# Designing a minibinder against a VOC domain-containing protein

Target sequence: MTERPAHAVIPDRYRYAVIPHIMVDDAAAAIDFYRRAFGAREDFRLDAPGGGILHAEITIGQSALMLGDATVDEAESGAFAAPASLGGGTSVALHVFVPDVDSLAKRAEAAGAEILQPPQDTFHGDRTVILKDPSGHLWVFLTHVEDLSEEELQHRLTTAG

Starting minibinder sequence: MKRYFKYNADYEDPEEVLKRARYLAQLKLSAALQAGSKNKEYLAYLRELIGQIEDAIEEVRRQ

Backbone model:
């Protein structure tokens, strides 16, 4: 860090990191949901001239998420569409390992998420929840609850069938 | 004049957050210009937004 001045604009955690940029229909509400349900912090937001959010950045754990209201930036193509404009679907599931998926799932559902798969243990030692946020984006949260040897995992997979 | 942005300095240096916000506002302006935007009101809005962020940076530097 000795050669990185205080005015550097690209944080180290952004470098060679995949940063999702999602579109939503109400970014102010989405940020509030992510704060309450996922413990996100809002880093900044830029307002759009006609209302809504042109661009915002939030942090979940150690990762950044970019978001904005669909269609408020002229330079963004129709490929930058919110799930509602795509028939309610997306092609991405965001995966996050967290300390306690049970607590997260309760907060998320109370905040308006749809639980697609309730928290449950998997054969490979994770406890997993699948949910759709109120904006229609898909999330998989995992708590790693058991380290398995390759032998133990193979045994479980063979006997589960 | 109403401020067109918000930021959170609870977890990092306020100047660093503001510089990142300015960088993103500059990218929005650059993208609009490269796309050949003729929307003068939108371009003026982005320039004002950048100026507001620059004023906030200067304010933070004086503290």
């Amino acid at each position: 860090m000795t050669e990185r001045p205080a005015h550097a604009v690209i944080p180290d955690r952004y470098r060679y990191a995949v940063i999702p940029h999602i579109m939503v229909d109400d970014a102010a509400a989405a940020i509030d949901f992510y704060r309450r349900a996922f413990g996100a912090r809002e880093d900044f937001r830029l307002d759009a001239p006609g209302g809504g959010i042109l661009h915002a950045e939030i942090t979940i754990g150690q990762s950044a998420l970019m978001l904005g209201d669909a269609t408020v930036d002229e330079a963004e193509s129709g490929a930058f569409a919110a799930p509602a404009s795509l028939g309610g679907g997306t092609s991405v599931a965001l995966h996050v390992f967290v300390p306690d998926v049970d607590s997260l799932a309760k907060r998320a559902e109370a905040a308006g998420a749809e639980i697609l798969q309730p928290p449950q243990d998997t054969f490979h030692g994770d406890r997993t929840v699948i949910l759709k946020d109120p904006s229609g984006h898909l999330w998989v949260f995992l708590t790693h609850v058991e380290d398995l040897s390759e032998e133990e995992l193979q045994h479980r997979l063979t006997t589960a069938g | 004049m109403k401020r067109y942005f918000k930021y959170n300095a609870d977890y990092e240096d306020p100047e660093e957050v503001l510089k990142r916000a300015r960088y993103l506002a500059q990218l929005k302006l650059s993208a609009a210009l490269q796309a050949g935007s003729k929307n003068k009101e939108y371009l003026a809005y982005l320039r004002e937004l950048i100026g507001q962020i620059e004023d906030a940076i200067e304010e933070v530097r004086r503290q």

All structures and binding effects described here are predicted by computation, and none is measured in a laboratory.

Round 1. R20F/Y42H brings a large predicted loss. Binder R20, in the first helix, forms salt bridges with target D43 and E57. Phenylalanine gives these up while adding contact with target I10 and M66. In the second helix, binder Y42 lies against target P49 and E74 and hydrogen-bonds to D73, whereas histidine makes no lasting contact. Either substitution could be costly, and the starting design remains the template.

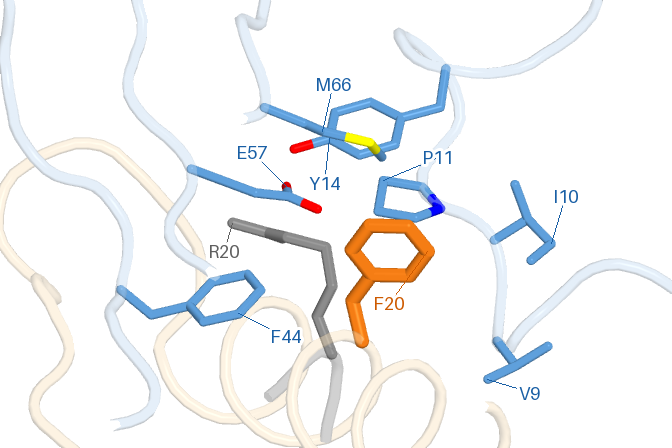
R20F near target I10, P11, Y14, F44, E57 and M66, with the old side chain in gray, the new one in orange and target residues in blue. Each close-up shows one of several predicted models, with close polar atoms joined by dashes; a bond that most other predictions lack is treated as absent in the text.

Round 2. With Q34S/Y45H, predicted affinity is higher. Binder position 34, in the first helix, has no persistent target contact with either residue. In the second helix, H45 keeps the tyrosine's hydrogen bond to the target D47 backbone and its contact with A48 and P49, but no longer rests against D47. The smaller ring evidently suffices, though the contacts do not explain the gain. Both substitutions enter the template.

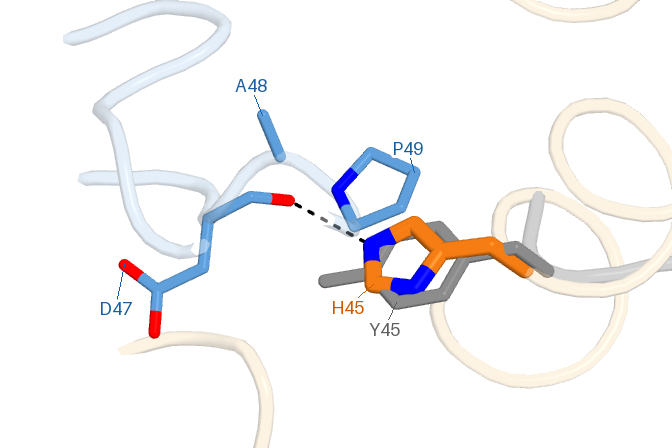
Y45H beside target D47, A48 and P49.

Round 3. Y11T/Y42N is predicted to be severely damaging. In the template, binder Y11 sits in a loop against target R41, and binder Y42 reaches target P49, D73 and E74. Both rings give way to short polar side chains, which probably cannot cover the same surfaces. The variant cannot be placed reliably on the target, so its contacts are unknown, and it is dropped.

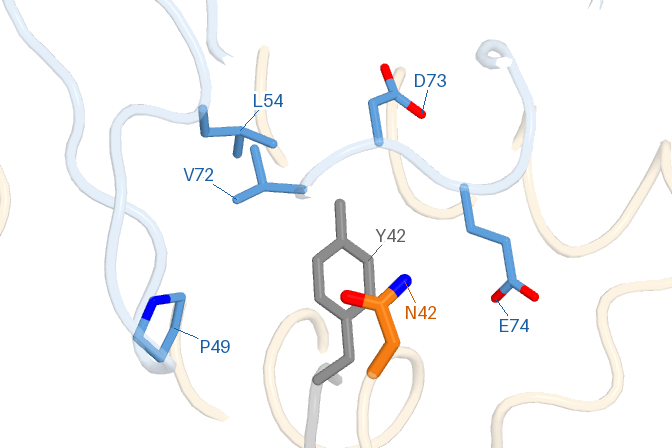
Y42N with target P49, L54, V72, D73 and E74.

Round 4. For R20K/Y23K, the predicted effect is negative. Lysine preserves the charge at binder position 20, yet loses the salt bridges to target D43 and E57 and the packing against P11, Y14 and F44. It stays near the like-charged target R13. Further along the helix, binder Y23 covers the hydrophobic target residues V9 and I10, while K23 only grazes I10. Both positions lose contacts, and the template stands.

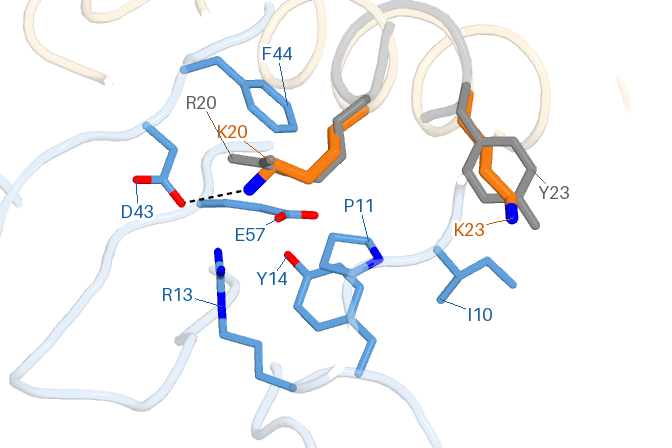
R20K and Y23K among target I10, P11, R13, Y14, D43, F44 and E57.

Round 5. Y7W/L49N makes the modelled interaction much weaker. Binder Y7, on the strand that pairs with the target, only brushes target D43 and F44. Binder L49, in the second helix, makes a hydrophobic contact with target L46. Tryptophan may crowd the strand, and asparagine is a poor partner for leucine, but no dependable complex emerges to test either idea. Neither substitution is kept.

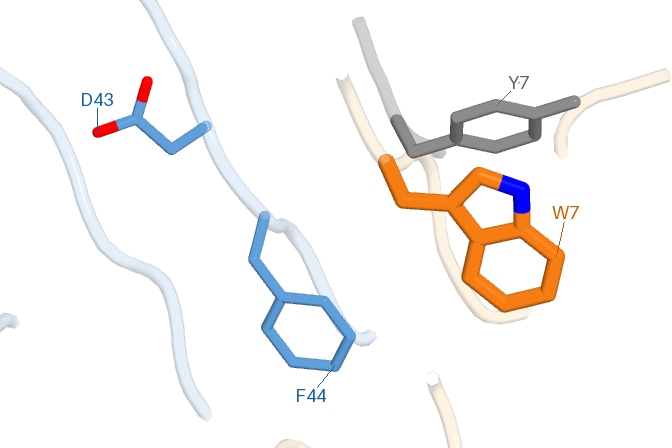
Y7W next to target D43 and F44.

Round 6. N39I lowers predicted affinity. Binder N39, in the loop between the helices, both touches target E74 and hydrogen-bonds to it. Isoleucine keeps the contact, but its side chain has no hydrogen-bond donor. Because this is a single substitution, it suggests fairly directly that the target carboxylate prefers a polar partner here. The template retains N39.

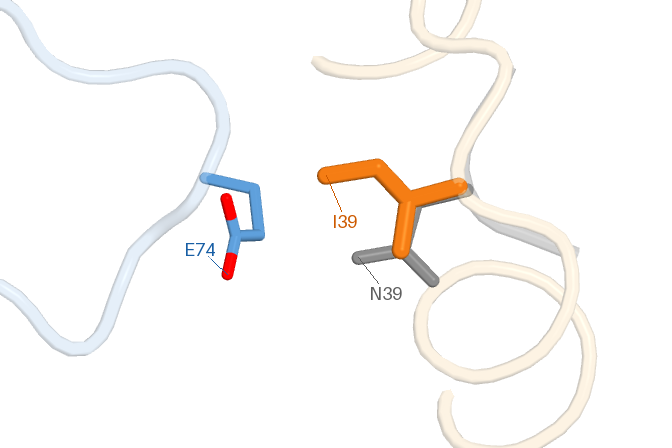
N39I beside target E74.

Round 7. The predicted effect of Y4T/N8Q is strongly negative. These binder residues lie at opposite ends of the strand pairing. Y4 makes a backbone hydrogen bond with target D47, while N8 bonds to the backbones of target E42 and D43 and rests against D43. Glutamine's extra methylene may displace an amide that asparagine positions well. With no trustworthy model of this complex, that remains a guess, and the pair is discarded.

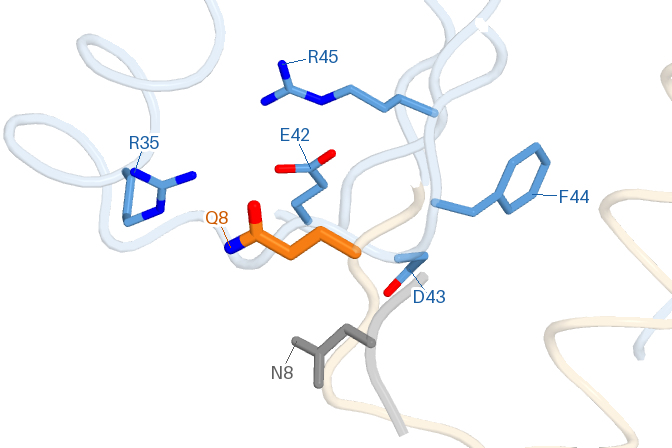
N8Q, with the variant laid onto the template's pose, near target R35, E42, D43, F44 and R45.

Round 8. F5M/Y42L results in a predicted loss. On the binder strand, F5 lies against target L46, which methionine meets only glancingly. Binder L42 still contacts target P49, but lacks the tyrosine's contact with E74 and hydrogen bond to D73. Binder K28 and N39 also lose packing against target D73 and E74, respectively. A new contact between binder E41 and target P49 apparently does not compensate, so the template is unchanged.

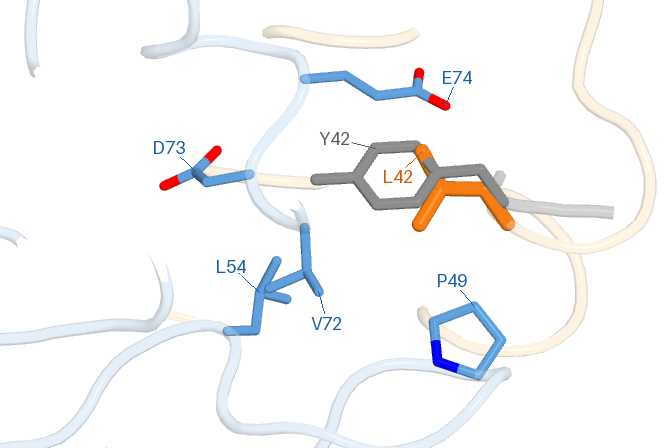
Y42L with target P49, L54, V72, D73 and E74.

Round 9. With Y4F/R20K, predicted affinity is far lower. Binder Y4 bonds to target D47 through its backbone, which phenylalanine should also be able to do. Lysine at binder position 20 is the likelier cause, given the salt bridges it lost in round 4. However, the variant's position on the target is too uncertain to confirm this or explain the size of the loss. It is set aside.

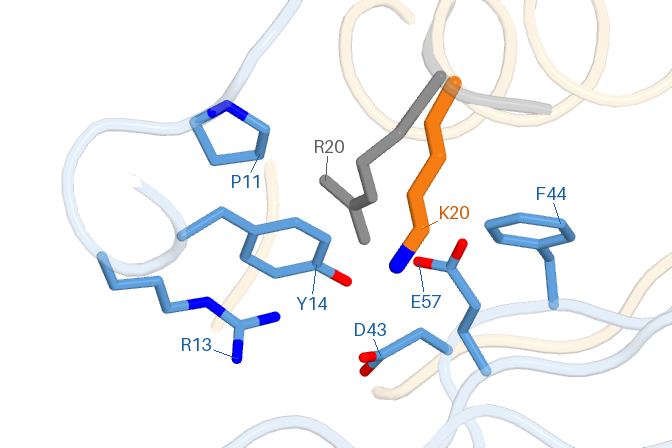
R20K, with the variant superimposed on the template's pose, near target P11, R13, Y14, D43, F44 and E57.

Round 10. Under Y7R/K28R, the modelled interaction gets weaker. Arginine at binder position 7 skims target D43 and F44 much as tyrosine does. Binder K28, in the first helix, forms salt bridges with target D73 and E76. R28 keeps the bridge to D73 and adds a hydrogen bond to the target L54 backbone, but loses E76. Lysine may fit this acidic pair better, although its effect is not isolated. The template keeps both earlier residues.

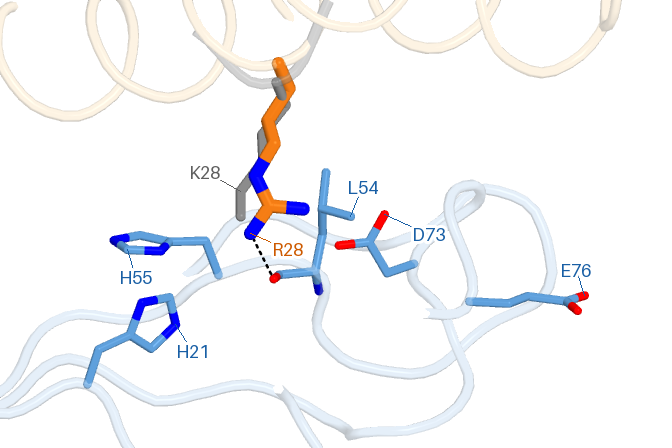
K28R near target H21, L54, H55, D73 and E76.

Round 11. K6Y/A31Y is predicted to be damaging. On the binder strand, Y6 preserves the backbone bond to target R45, removes a like-charge pairing with it and adds contact with target E42. In the first helix, binder A31 just reaches target A75, while tyrosine finds no stable contact. Binder N39 also loses its hold on target E74, and binder K28 its packing against target D73. The bulk at position 31 may disturb this region, and the pair is not adopted.

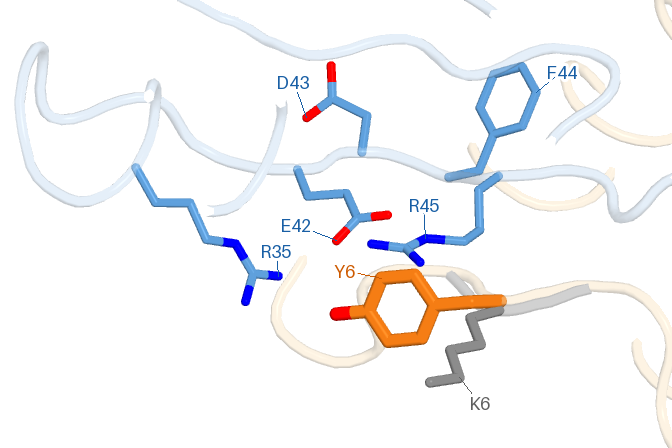
K6Y alongside target R35, E42, D43, F44 and R45.

Round 12. Y7I/L24Q gives a predicted gain. Binder I7 settles against target F44, which tyrosine only brushed, and its branched hydrophobic side chain suits both a strand and an aromatic neighbor. In the first helix, binder Q24 maintains leucine's contacts with target F44 and H55. Binder F5 loses contact with target L46. Better packing at position 7 is a plausible cause, but the substitutions are not tested separately. Both join the template.

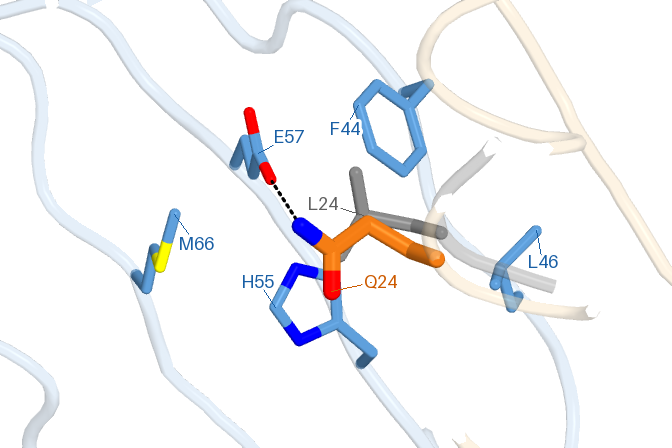
L24Q near target F44, L46, H55, E57 and M66.

Round 13. S30D is predicted to be advantageous. Neither serine nor aspartate at this position in the binder's first helix makes sustained contact with the target. Elsewhere, binder Q24 gains contact with target Y14. The benefit may be indirect, perhaps through a small shift of the helix, but the contacts do not establish a mechanism. D30 is carried forward.

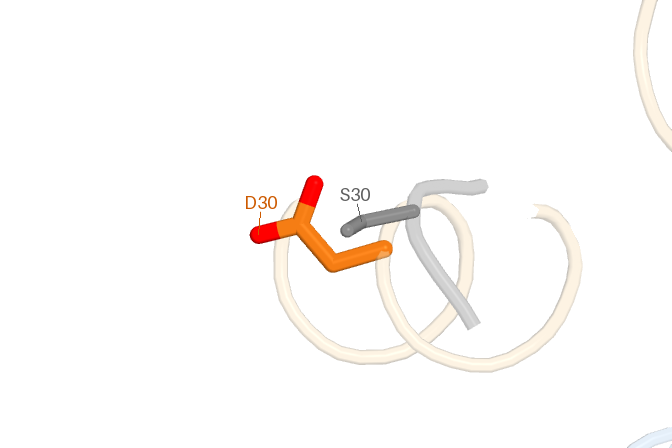
S30D, with no target residue close enough to be drawn.

Round 14. For R20K/Q24A, predicted affinity is lower. Binder K20 touches target P11 and F44 but again lacks the salt bridges to D43 and E57. Binder Q24 hydrogen-bonds to target Y14 in the current template, and alanine gives up that bond while contacting target F44 and H55. Nonpolar contact survives at both positions, so the missing polar interactions probably account for the loss. R20 and Q24 stay.

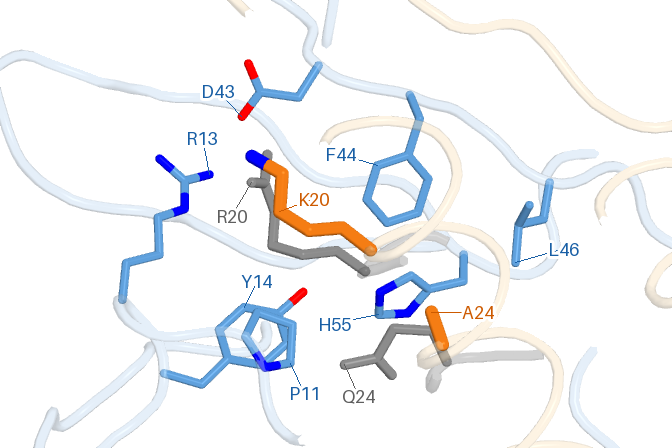
R20K and Q24A among target P11, R13, Y14, D43, F44, L46 and H55.

Round 15. R20F, this time alone, has a negative predicted effect. As in round 1, the binder's new ring meets target I10, P11, Y14, F44, E57 and M66, but cannot form salt bridges with D43 and E57. Binder Y23 also loses contact with target P11 and Y14. The added hydrophobic contact appears to be worth less than arginine's charge pairing, and the template keeps R20.

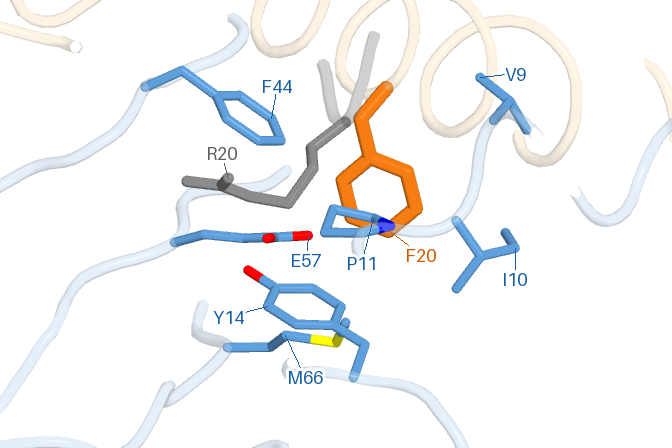
R20F against target I10, P11, Y14, F44, E57 and M66.

Round 16. Y4L/Y11E is predicted to be tolerated, with essentially no change. Binder L4 keeps the backbone hydrogen bond to target D47, and binder E11 lies against target R41 as tyrosine did, without a salt bridge. Binder F5 regains contact with target L46. Neither loop position seems to need an aromatic ring, which points toward Y42N in round 3 and N8Q in round 7 as the likelier causes of those losses. The template stays as it is.

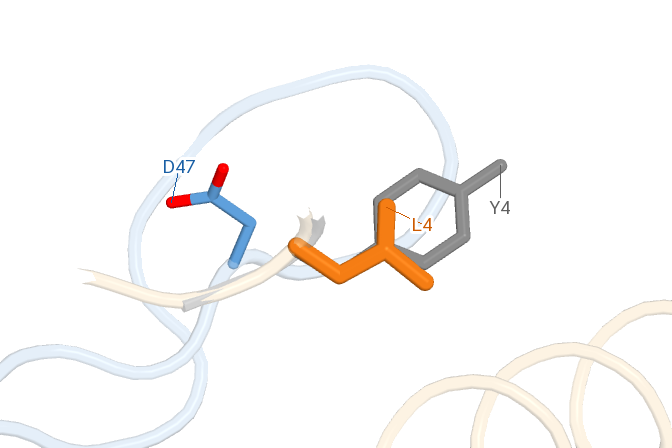
Y4L beside target D47.

Round 17. Y4R/Y42F leaves predicted affinity about the same. Binder R4 also preserves the backbone bond to target D47. Binder F42 gives up the hydrogen bond to target D73, but keeps contact with P49 and E74 and adds L54. Since histidine, asparagine and leucine here all accompany predicted losses, the six-membered ring probably matters more than the hydroxyl. The template retains both tyrosines.

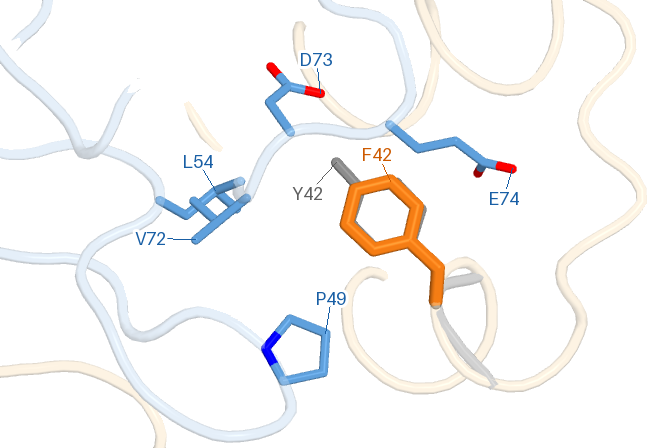
Y42F with target P49, L54, V72, D73 and E74.

Round 18. H45R/L49P weakens the modelled interaction. Binder R45 hydrogen-bonds to the backbone of target A48 instead of D47, and keeps contact with target P49. Proline at binder position 49 loses leucine's contact with target L46 and, lacking a backbone NH, may also distort the second helix. Their separate effects are unknown, and neither is kept.

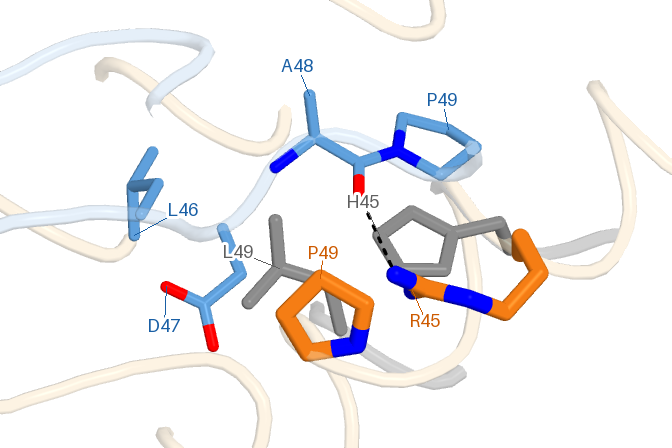
H45R and L49P near target L46, D47, A48 and P49.

The best design overall is the template from round 13, carrying Y7I/L24Q/S30D/Q34S/Y45H. Its predicted affinity is much higher than that of the starting design, and its interface is modelled with confidence.

Final minibinder sequence: MKRYFKINADYEDPEEVLKRARYQAQLKLDAALSAGSKNKEYLAHLRELIGQIEDAIEEVRRQ

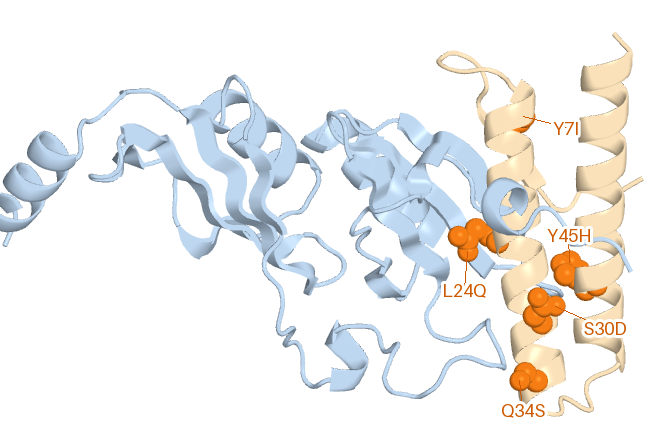
The whole final complex, with the target in pale blue, the binder in pale orange and the side chains that differ from the start as orange spheres.

The predictions favor a binder that pairs with the target strand from E42 to D47, using the backbone at binder positions 4, 6 and 8. Position 4 accepts varied side chains, while asparagine is the safer choice at 8. Isoleucine at 7 suits target F44, which binder V17 and A21 also contact.

In the first helix, the predictions favor arginine at 20 for target D43 and E57, and lysine at 28 for target D73 and E76. Tyrosine at 23 covers the target stretch from V9 to Y14, and glutamine at 24 hydrogen-bonds to Y14. Aspartate at 30 helps without a direct contact.

Beyond that helix, binder S37 and N39 supply hydrogen bonds to target E74. The favored residues in the second helix are tyrosine or phenylalanine at 42 against target P49 and E74, histidine at 45 for the target D47 backbone, and leucine at 49 against target L46.

The clearest things to avoid, by these predictions, are trading the charge at 20 or the hydrogen bond at 39 for hydrophobic contact. Paired substitutions also caution against swapping lysine and arginine at 20 or 28, smaller side chains at 42, bulk at 31, and asparagine or proline at 49.